Biochemist: The target is an invasion associated locus B family protein from a Paracoccaceae bacterium.

Target sequence: MALATPLLSQQEIEGIDQINDWIVYKTTSSSEQLHCGIMAQPASSSYTQNGKTVKVSRGITRLTISILGGRGGTELVSIEAGFNIKRKSSVSLMIDDNRKFTLHLDPEDKILTYAWPLYSDDEKIVSALKRGGKAVVTMLSQRGTTVVDTYSLNGVTAGLKRAAIACQ

Starting minibinder: RITLDLENGIATFDGGGSITFDKDDDEQINAATKKANQMTTPEQQKDKEYLTLIILLLLIERREKRRKGKKKKKKQ

Structure prediction before any mutation:
């Protein structure tokens, strides 16, 4: 039986801390360009369709800040929706009711459950998340549901510091 | 705990079973995500969380590889 996979290509993801709602994670593989970061699930969510509250069955939902490249590494933002986001729709990220950013499905692939900012916006969004107390993500599902997720930002700055140290 | 072989697209769960997908086939990645999100038992919750995070990391690597490739072409 030649089905055994060499351990050299295997990766494990380790939760190494939690600061408020934010889980600090790292990979534990020997892979180049290790990934560390922080992630949180929404503190609350609402679902409306045609102006009425609806019930929704939903998958894993996260706001994630990923750090690539160790010290001084690039910080990237992503939204994991837990449902198929409507094609060509925009995802709104509002921080403290005064800083608004737009995320979108990746135009260069067909992945429907993750949203990303423009690369030029990642640094601005991370800065706003560090300074803010609340983030509100608004999405439109492929089925027509408006989904509003509210995240607490308490712990973002401390969590990112912990994640950066873990990947040195 | 979940073990992932990114080169072969195999995720193996501690409770047994596996999910396979081609890391470069978006329809298979979407299907794997959908299957993970349909896992409903408490025993499966941890596996589901890890699998979708692994998929996130895969997508980040793909996007960064594309971005770095575009920078090389633009500098020519």
């Amino acid at each position: 039986m030649a089905l055994a996979t060499p351990l050299l290509s295997q990766q494990e993801i380790e939760g190494i801390d939690q600061i408020n709602d934010w889980i600090v994670y790292k990979t534990t593989s020997s892979s180049e360009q290790l990934h560390c970061g922080i992630m949180a699930q929404p503190a609350s969510s609402s679902y409306t369709q045609n102006g009425k509250t609806v019930k929704v069955s939903r998958g894993i939902t996260r706001l994630t800040i990923s750090i690539l490249g160790g010290r001084g590494g690039t910080e990237l933002v992503s939204i994991e929706a837990g449902f198929n986001i409507k094609r060509k729709s925009s995802v709104s990220l509002m921080i403290d009711d005064n800083r608004k950013f737009t995320l979108h499905l990746d135009p260069e692939d067909k992945i429907l459950t993750y949203a990303w900012p423009l690369y030029s916006d990642d640094e601005k969004i991370v800065s706003a998340l560090k300074r803010g107390g609340k983030a509100v993500v608004t999405m439109l599902s492929q089925r027509g549901t408006t989904v509003v997720d509210t995240y607490s930002l308490n712990g973002v700055t401390a969590g990112l510091k912990r994640a950066a140290i873990a990947c040195q | 705990r979940i073990t992932l072989d990114l080169e072969n697209g195999i995720a193996t769960f501690d409770g047994g079973g596996s999910i396979t997908f081609d890391k470069d086939d978006d329809e298979q990645i979407n299907a794997a995500t959908k299957k993970a999100n349909q896992m409903t038992t408490p025993e499966q919750q941890k596996d589901k969380e890890y699998l979708t995070l692994i998929i996130l990391l895969l997508l980040i690597e793909r996007r960064e590889k594309r971005r770095k490739g575009k920078k090389k072409k633009k500098k020519q």

Structural biologist: All structures and binding effects here are computed predictions, not laboratory measurements.

Biochemist: Does I2Y/R67I reduce binding to the target?

Structural biologist: Yes, predicted binding falls, so the starting design remains our template. The binder's Tyr2 finds no stable partner, and its neighbor Arg1 loses a salt bridge to the target's Glu12. In the binder's second helix, Ile67 rests against the target's Tyr119, as arginine does. Either mutation could be responsible.

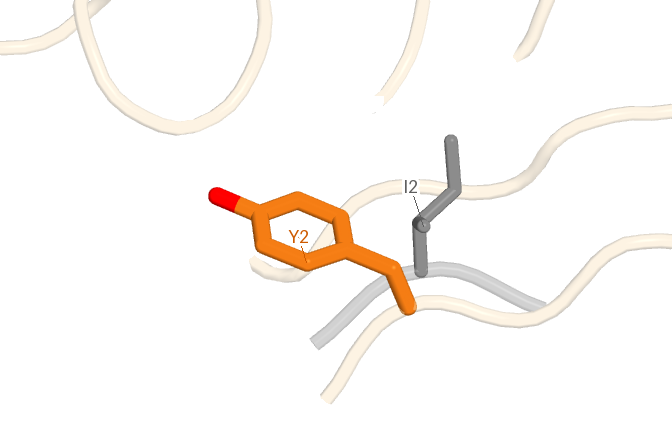
I2Y, with no target residue near enough to draw; close-ups show old side chains gray, new ones orange and target residues blue. These views use one predicted model apiece and draw its polar contacts as dashes; the text follows the consensus of the predictions, so the two can differ.

Biochemist: Could D5A/I54L/R63K give the binder a tighter hold?

Structural biologist: No, the modelled hold stays similar, and the template stands. Binder position 5 only grazes the target either way, and Leu54 eases away from the target's Ile13. Lys63 preserves arginine's salt bridge to the target's Asp106 and its packing against Trp116, suggesting that either long, positive side chain serves.

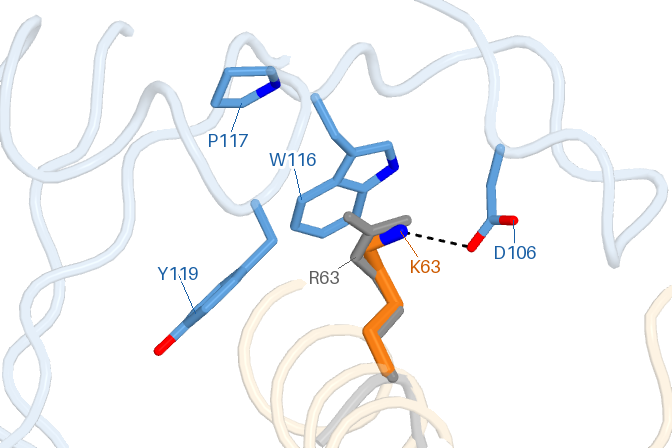
R63K with the target's Asp106, Trp116 and Tyr119.

Biochemist: Does E49D/I60A/R63E render the binder less effective?

Structural biologist: Yes, far less effective in the prediction, so we drop it. The binder's Glu63 cannot pair with the target's Asp106, which is also negative. Both Glu63 and the small Ala60 lose touch with the target's Trp116, while the shorter Asp49 withdraws from the target's Ile60 and Arg62. Any of these losses could contribute.

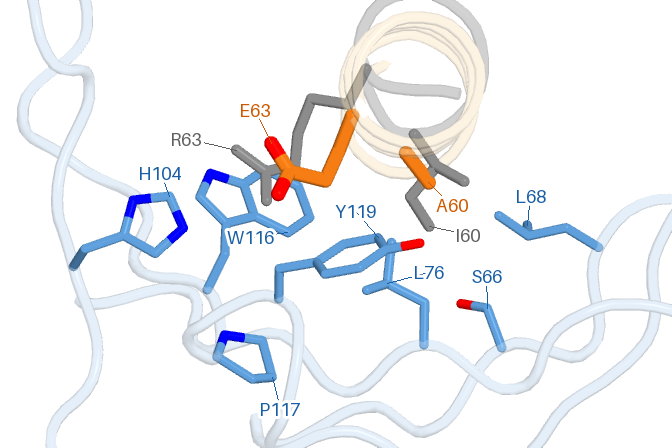
R63E and I60A with the target's Leu68, Leu76 and Trp116.

Biochemist: Does I2Q/E7S disrupt association with the target?

Structural biologist: No, predicted association is essentially unaffected, and we keep the template. Binder position 2 is marginal before and after, and Ser7 merely brushes the target's Ser9, where glutamate packs. Neither side chain seems to carry much of the interface.

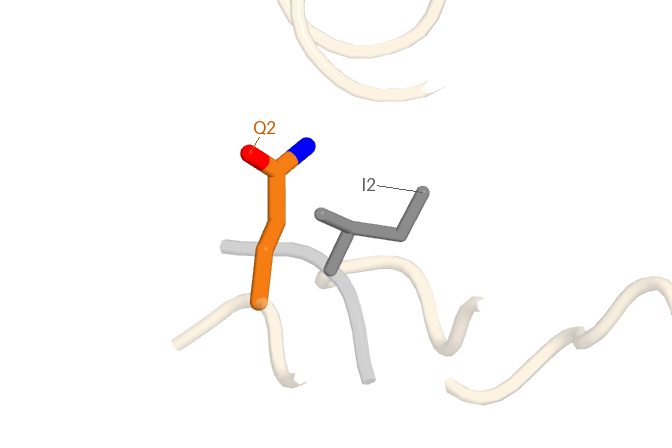
I2Q, with no target residue close enough to show.

Biochemist: Does E27D/T33I, in the first helix, reduce binding?

Structural biologist: No, computed binding holds, leaving the template unchanged. The binder's Asp27 forms a salt bridge to the target's Lys110 that glutamate lacks, and Ile33 extends threonine's packing from the target's Thr113 to Tyr114. The binder's Thr52 loses its hydrogen bond to the target's Glu80, perhaps offsetting those gains.

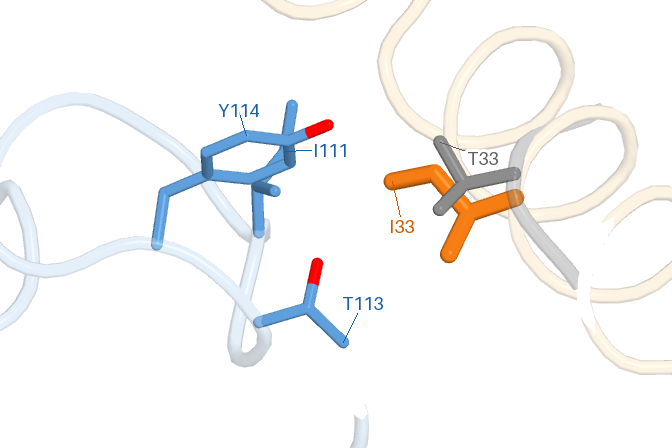
T33I with the target's Ile111, Thr113 and Tyr114.

Biochemist: Could L59M/R63A tighten the hold?

Structural biologist: No, a looser hold is predicted, and the variant is set aside. Like leucine, the binder's Met59 lies against the target's Ile111, Tyr114 and Trp116. Ala63 still touches Trp116 but forfeits the salt bridge to the target's Asp106. Given the tolerance for lysine, the missing charge is a plausible cause, though the mutations come together.

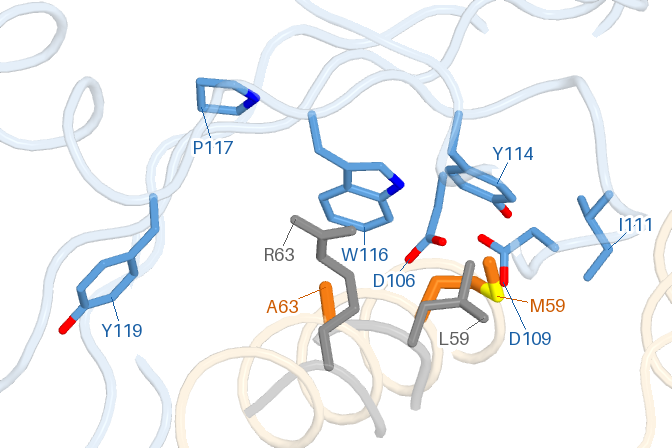
L59M and R63A with the target's Asp106, Ile111, Tyr114 and Trp116.

Biochemist: Does D26E/T52V make the binder less effective?

Structural biologist: Yes, much less effective in the model, so neither is kept. The binder's Glu26 retains a hydrogen bond to the backbone of the target's Lys110 but stops packing against Lys110 and Ile111. Val52 resembles threonine in shape but has no hydroxyl, and the hydrogen bonds to the target's Arg62, Glu80 and Tyr114 disappear. Both sites may depend on a close polar fit.

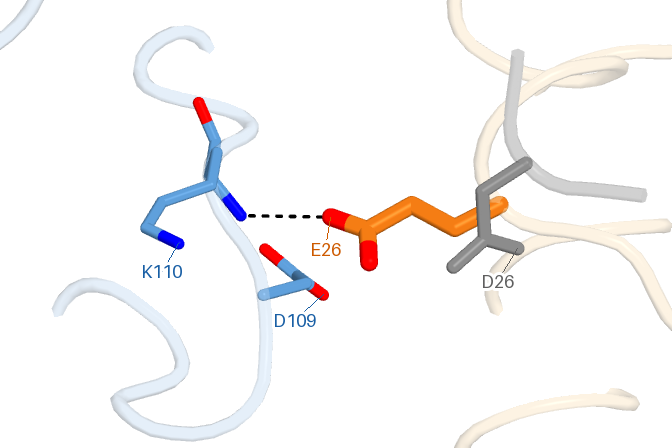
D26E with the target's Asp109 and Lys110, the old binder laid onto the new pose.

Biochemist: Does R62Q/E64D disrupt association?

Structural biologist: Yes, predicted association suffers badly, and we stay with the template. The binder's neutral Gln62 gives up arginine's salt bridge to the target's Asp109, and the binder's Asp26 also loses its grip on that loop at Lys110. The shorter Asp64 still meets the target's Leu68 but misses Leu76. Charge and reach may both matter.

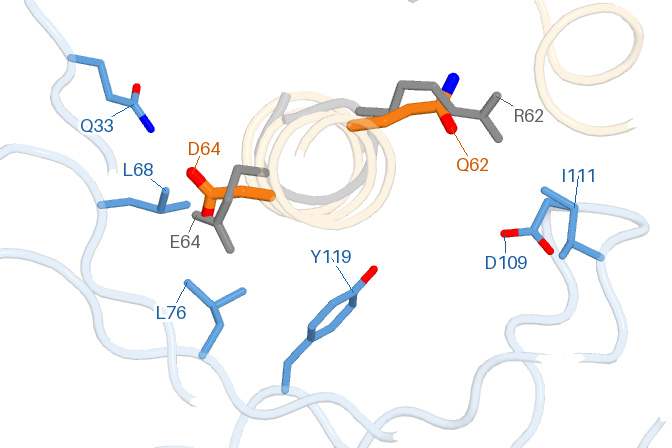
E64D and R62Q with the target's Leu68, Leu76 and Asp109.

Biochemist: Does R66A/R67V reduce binding?

Structural biologist: Yes, modelled binding drops, so it goes no further. Alanine at binder position 66 removes the salt bridges to the target's Asp106 and Glu108, while Val67 stays against the target's Tyr119. Losing positive charge beside this acidic loop is a likely cost.

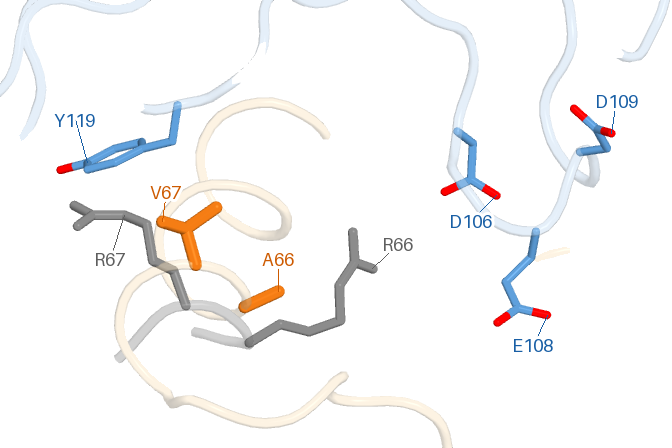
R66A and R67V with the target's Asp106, Glu108 and Tyr119.

Biochemist: Could I2N/I60W/E64N give a tighter hold?

Structural biologist: No, the expected hold is looser, and the template stays. The binder's Asn2 remains peripheral. Trp60 keeps isoleucine's contacts with the target's Leu68 and Trp116 and adds His35, Ser66 and Leu76, but Asn64 loses Leu76. Farther along the helix, the binder's Ile54 leaves the target's Ile13, so the bulky ring may be unsettling the fit.

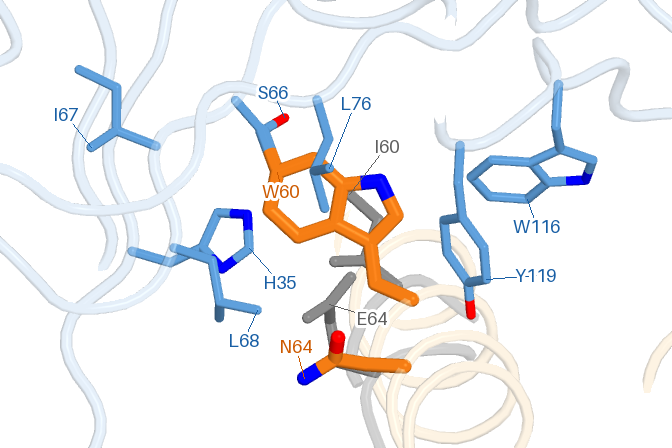
I60W and E64N with the target's His35, Leu68, Leu76 and Trp116.

Biochemist: Does R1K/E27D/E49Q render the binder less effective?

Structural biologist: No, it is predicted to be about equally effective, and is not adopted. The binder's Lys1 preserves the salt bridge to the target's Glu12, and Asp27 again pairs with the target's Lys110. Gln49 keeps glutamate's contacts with the target's Ile60 and Arg62, so length may count more than charge there.

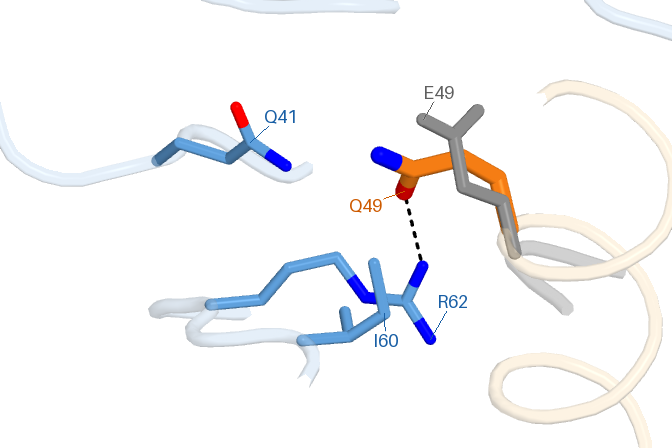
E49Q with the target's Gln41, Ile60 and Arg62.

Biochemist: Does L4Y/L6K/E27D disrupt association?

Structural biologist: No, predicted association is promoted, and this becomes the template. Where leucine hardly touches, the binder's Lys6 packs against the target's Gln11, forms a salt bridge with Glu32 and makes a backbone hydrogen bond to Ser9. Tyr4 retains the backbone pairing with Gln11, and Asp27 pairs with the target's Lys110. Since earlier E27D variants show no gain, the other mutations probably contribute.

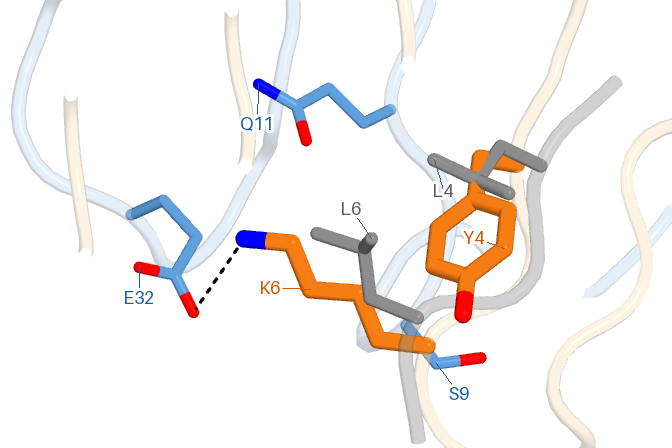
L6K and L4Y with the target's Ser9, Gln11 and Glu32.

Biochemist: Does T3Q/E7V reduce binding relative to this new template?

Structural biologist: No, predicted binding holds, and the template is retained. The binder's Gln3 hydrogen bonds to the target's Glu12 in place of threonine's bond to Gln10, apparently an even trade. Val7 gives up only a faint contact with the target's Ser9.

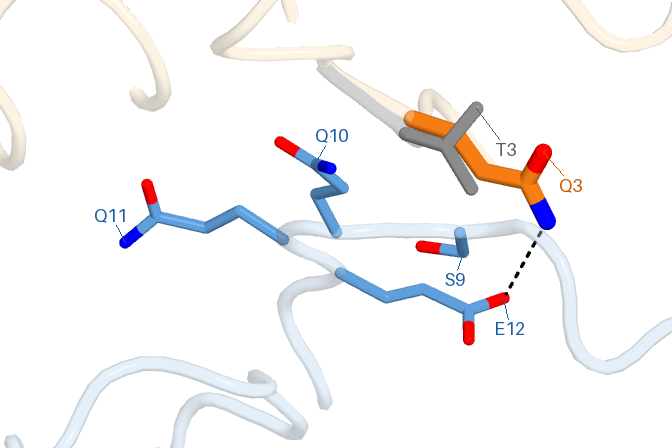
T3Q with the target's Gln10, Gln11 and Glu12.

Biochemist: Could Y4Q/D27Q tighten the hold?

Structural biologist: No, the computed hold loosens, so both are discarded. The binder's Gln4 loses the backbone pairing with the target's Gln11, and neutral Gln27 loses the salt bridge to the target's Lys110. A hydrophobic residue at position 4 may help position the binder's strand, but the two effects cannot be separated.

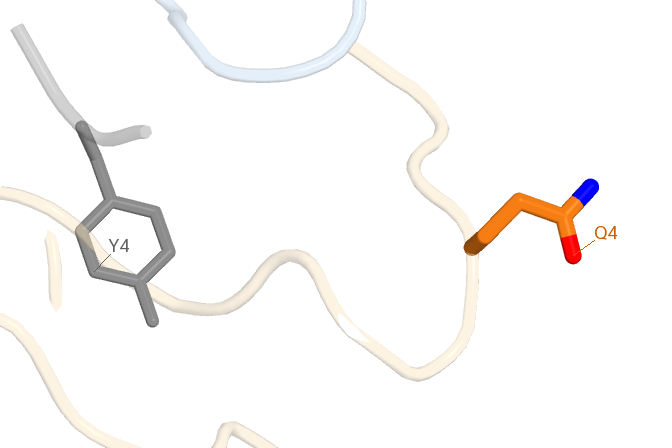
Y4Q, with the old binder laid onto the new pose and no target residue near enough to draw.

Biochemist: Does R1M/L53M make the binder less effective?

Structural biologist: No, it is predicted to be more effective, and takes over as the template. The binder's Met53 keeps leucine's contacts with the target's Ile13, Met39 and Arg62 and also reaches Tyr25; its flexible chain may fit this largely hydrophobic patch better. Met1 trades the salt bridge with the target's Glu12 for packing, and the binder's Tyr4 loses its backbone pairing. Neither mutation can take sole credit.

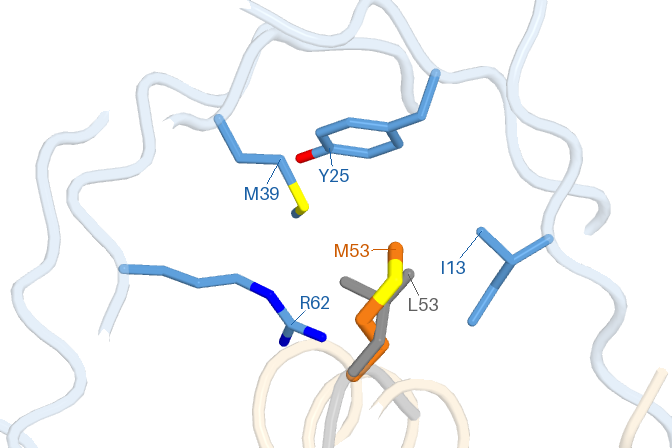
L53M with the target's Ile13, Tyr25, Met39 and Arg62.

Biochemist: Does G17E/T33I disrupt association?

Structural biologist: No, modelled association improves, making this the template. The binder's Glu17, like glycine, has no lasting target contact, and Ile33 packs against the target's Thr113, as threonine does. The binder's Tyr4 regains its backbone pairing, but the contacts do not clearly explain the gain, and the earlier variant containing T33I shows none.

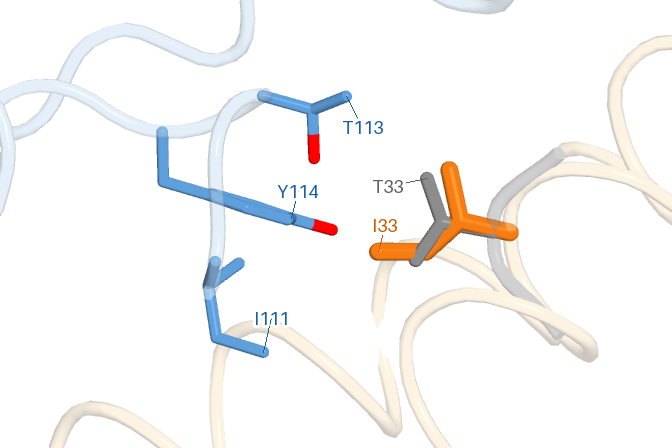
T33I with the target's Ile111, Thr113 and Tyr114.

Biochemist: Does T3V/G15S reduce binding?

Structural biologist: No, predicted binding holds, and we keep the template. The binder's Val3 packs against the target's Gln10 as well as threonine's partner Glu12, while position 15 stays clear of the target. Position 3 appears to accept polar and nonpolar side chains alike.

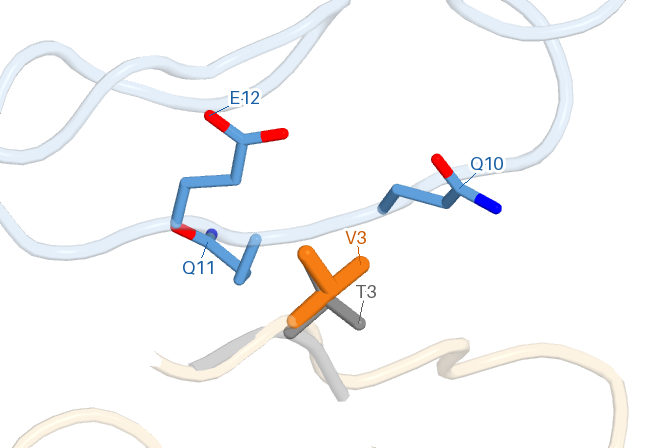
T3V with the target's Gln10, Gln11 and Glu12.

Biochemist: Which design comes out best overall?

Structural biologist: The current template, carrying R1M/L4Y/L6K/G17E/E27D/T33I/L53M. It is predicted to bind far better than the starting design, with a confidently modelled interface.

Final sequence: MITYDKENGIATFDGGESITFDKDDDDQINAAIKKANQMTTPEQQKDKEYLTMIILLLLIERREKRRKGKKKKKKQ

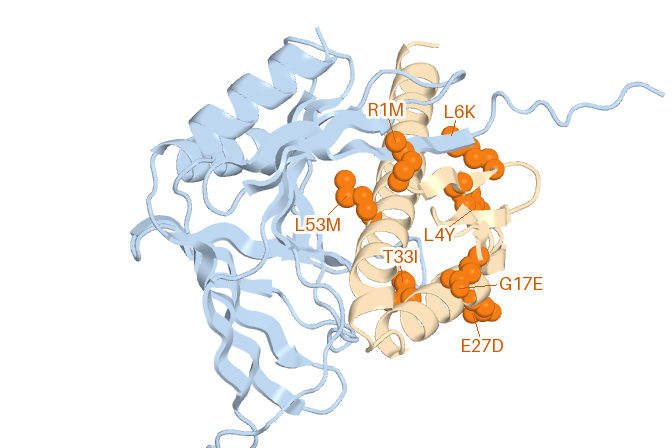
The final complex, with the target pale blue, the binder pale orange and side chains that differ from the start as orange spheres.

Biochemist: What does this target want from a binder?

Structural biologist: The predictions favor a helix with a hydrophobic face and a positive end. The binder's Met53 and Leu57 cover the patch around the target's Ile13, while its Leu56, Leu59 and Ile60 gather around the target's Trp116. The binder's Arg62, Arg63, Arg66 and Lys70 meet the target's acidic Asp106, Glu108 and Asp109, with lysine acceptable at position 63.

Around that core, they favor the binder's Thr52 for hydrogen bonding, Asp26 and Asp27 beside the target's Lys110, and glutamate's reach at binder positions 49 and 64. The binder's Tyr4 and Lys6 pair through their backbones with the target's Gln11 and Ser9, while its positions 3 and 7 look permissive.

They disfavor removing positive charge near the acidic loop, shortening binder residues 49 or 64, putting alanine or tryptophan at 60, and combining D26E with T52V. Because every variant carries several mutations, each single-position preference remains an inference.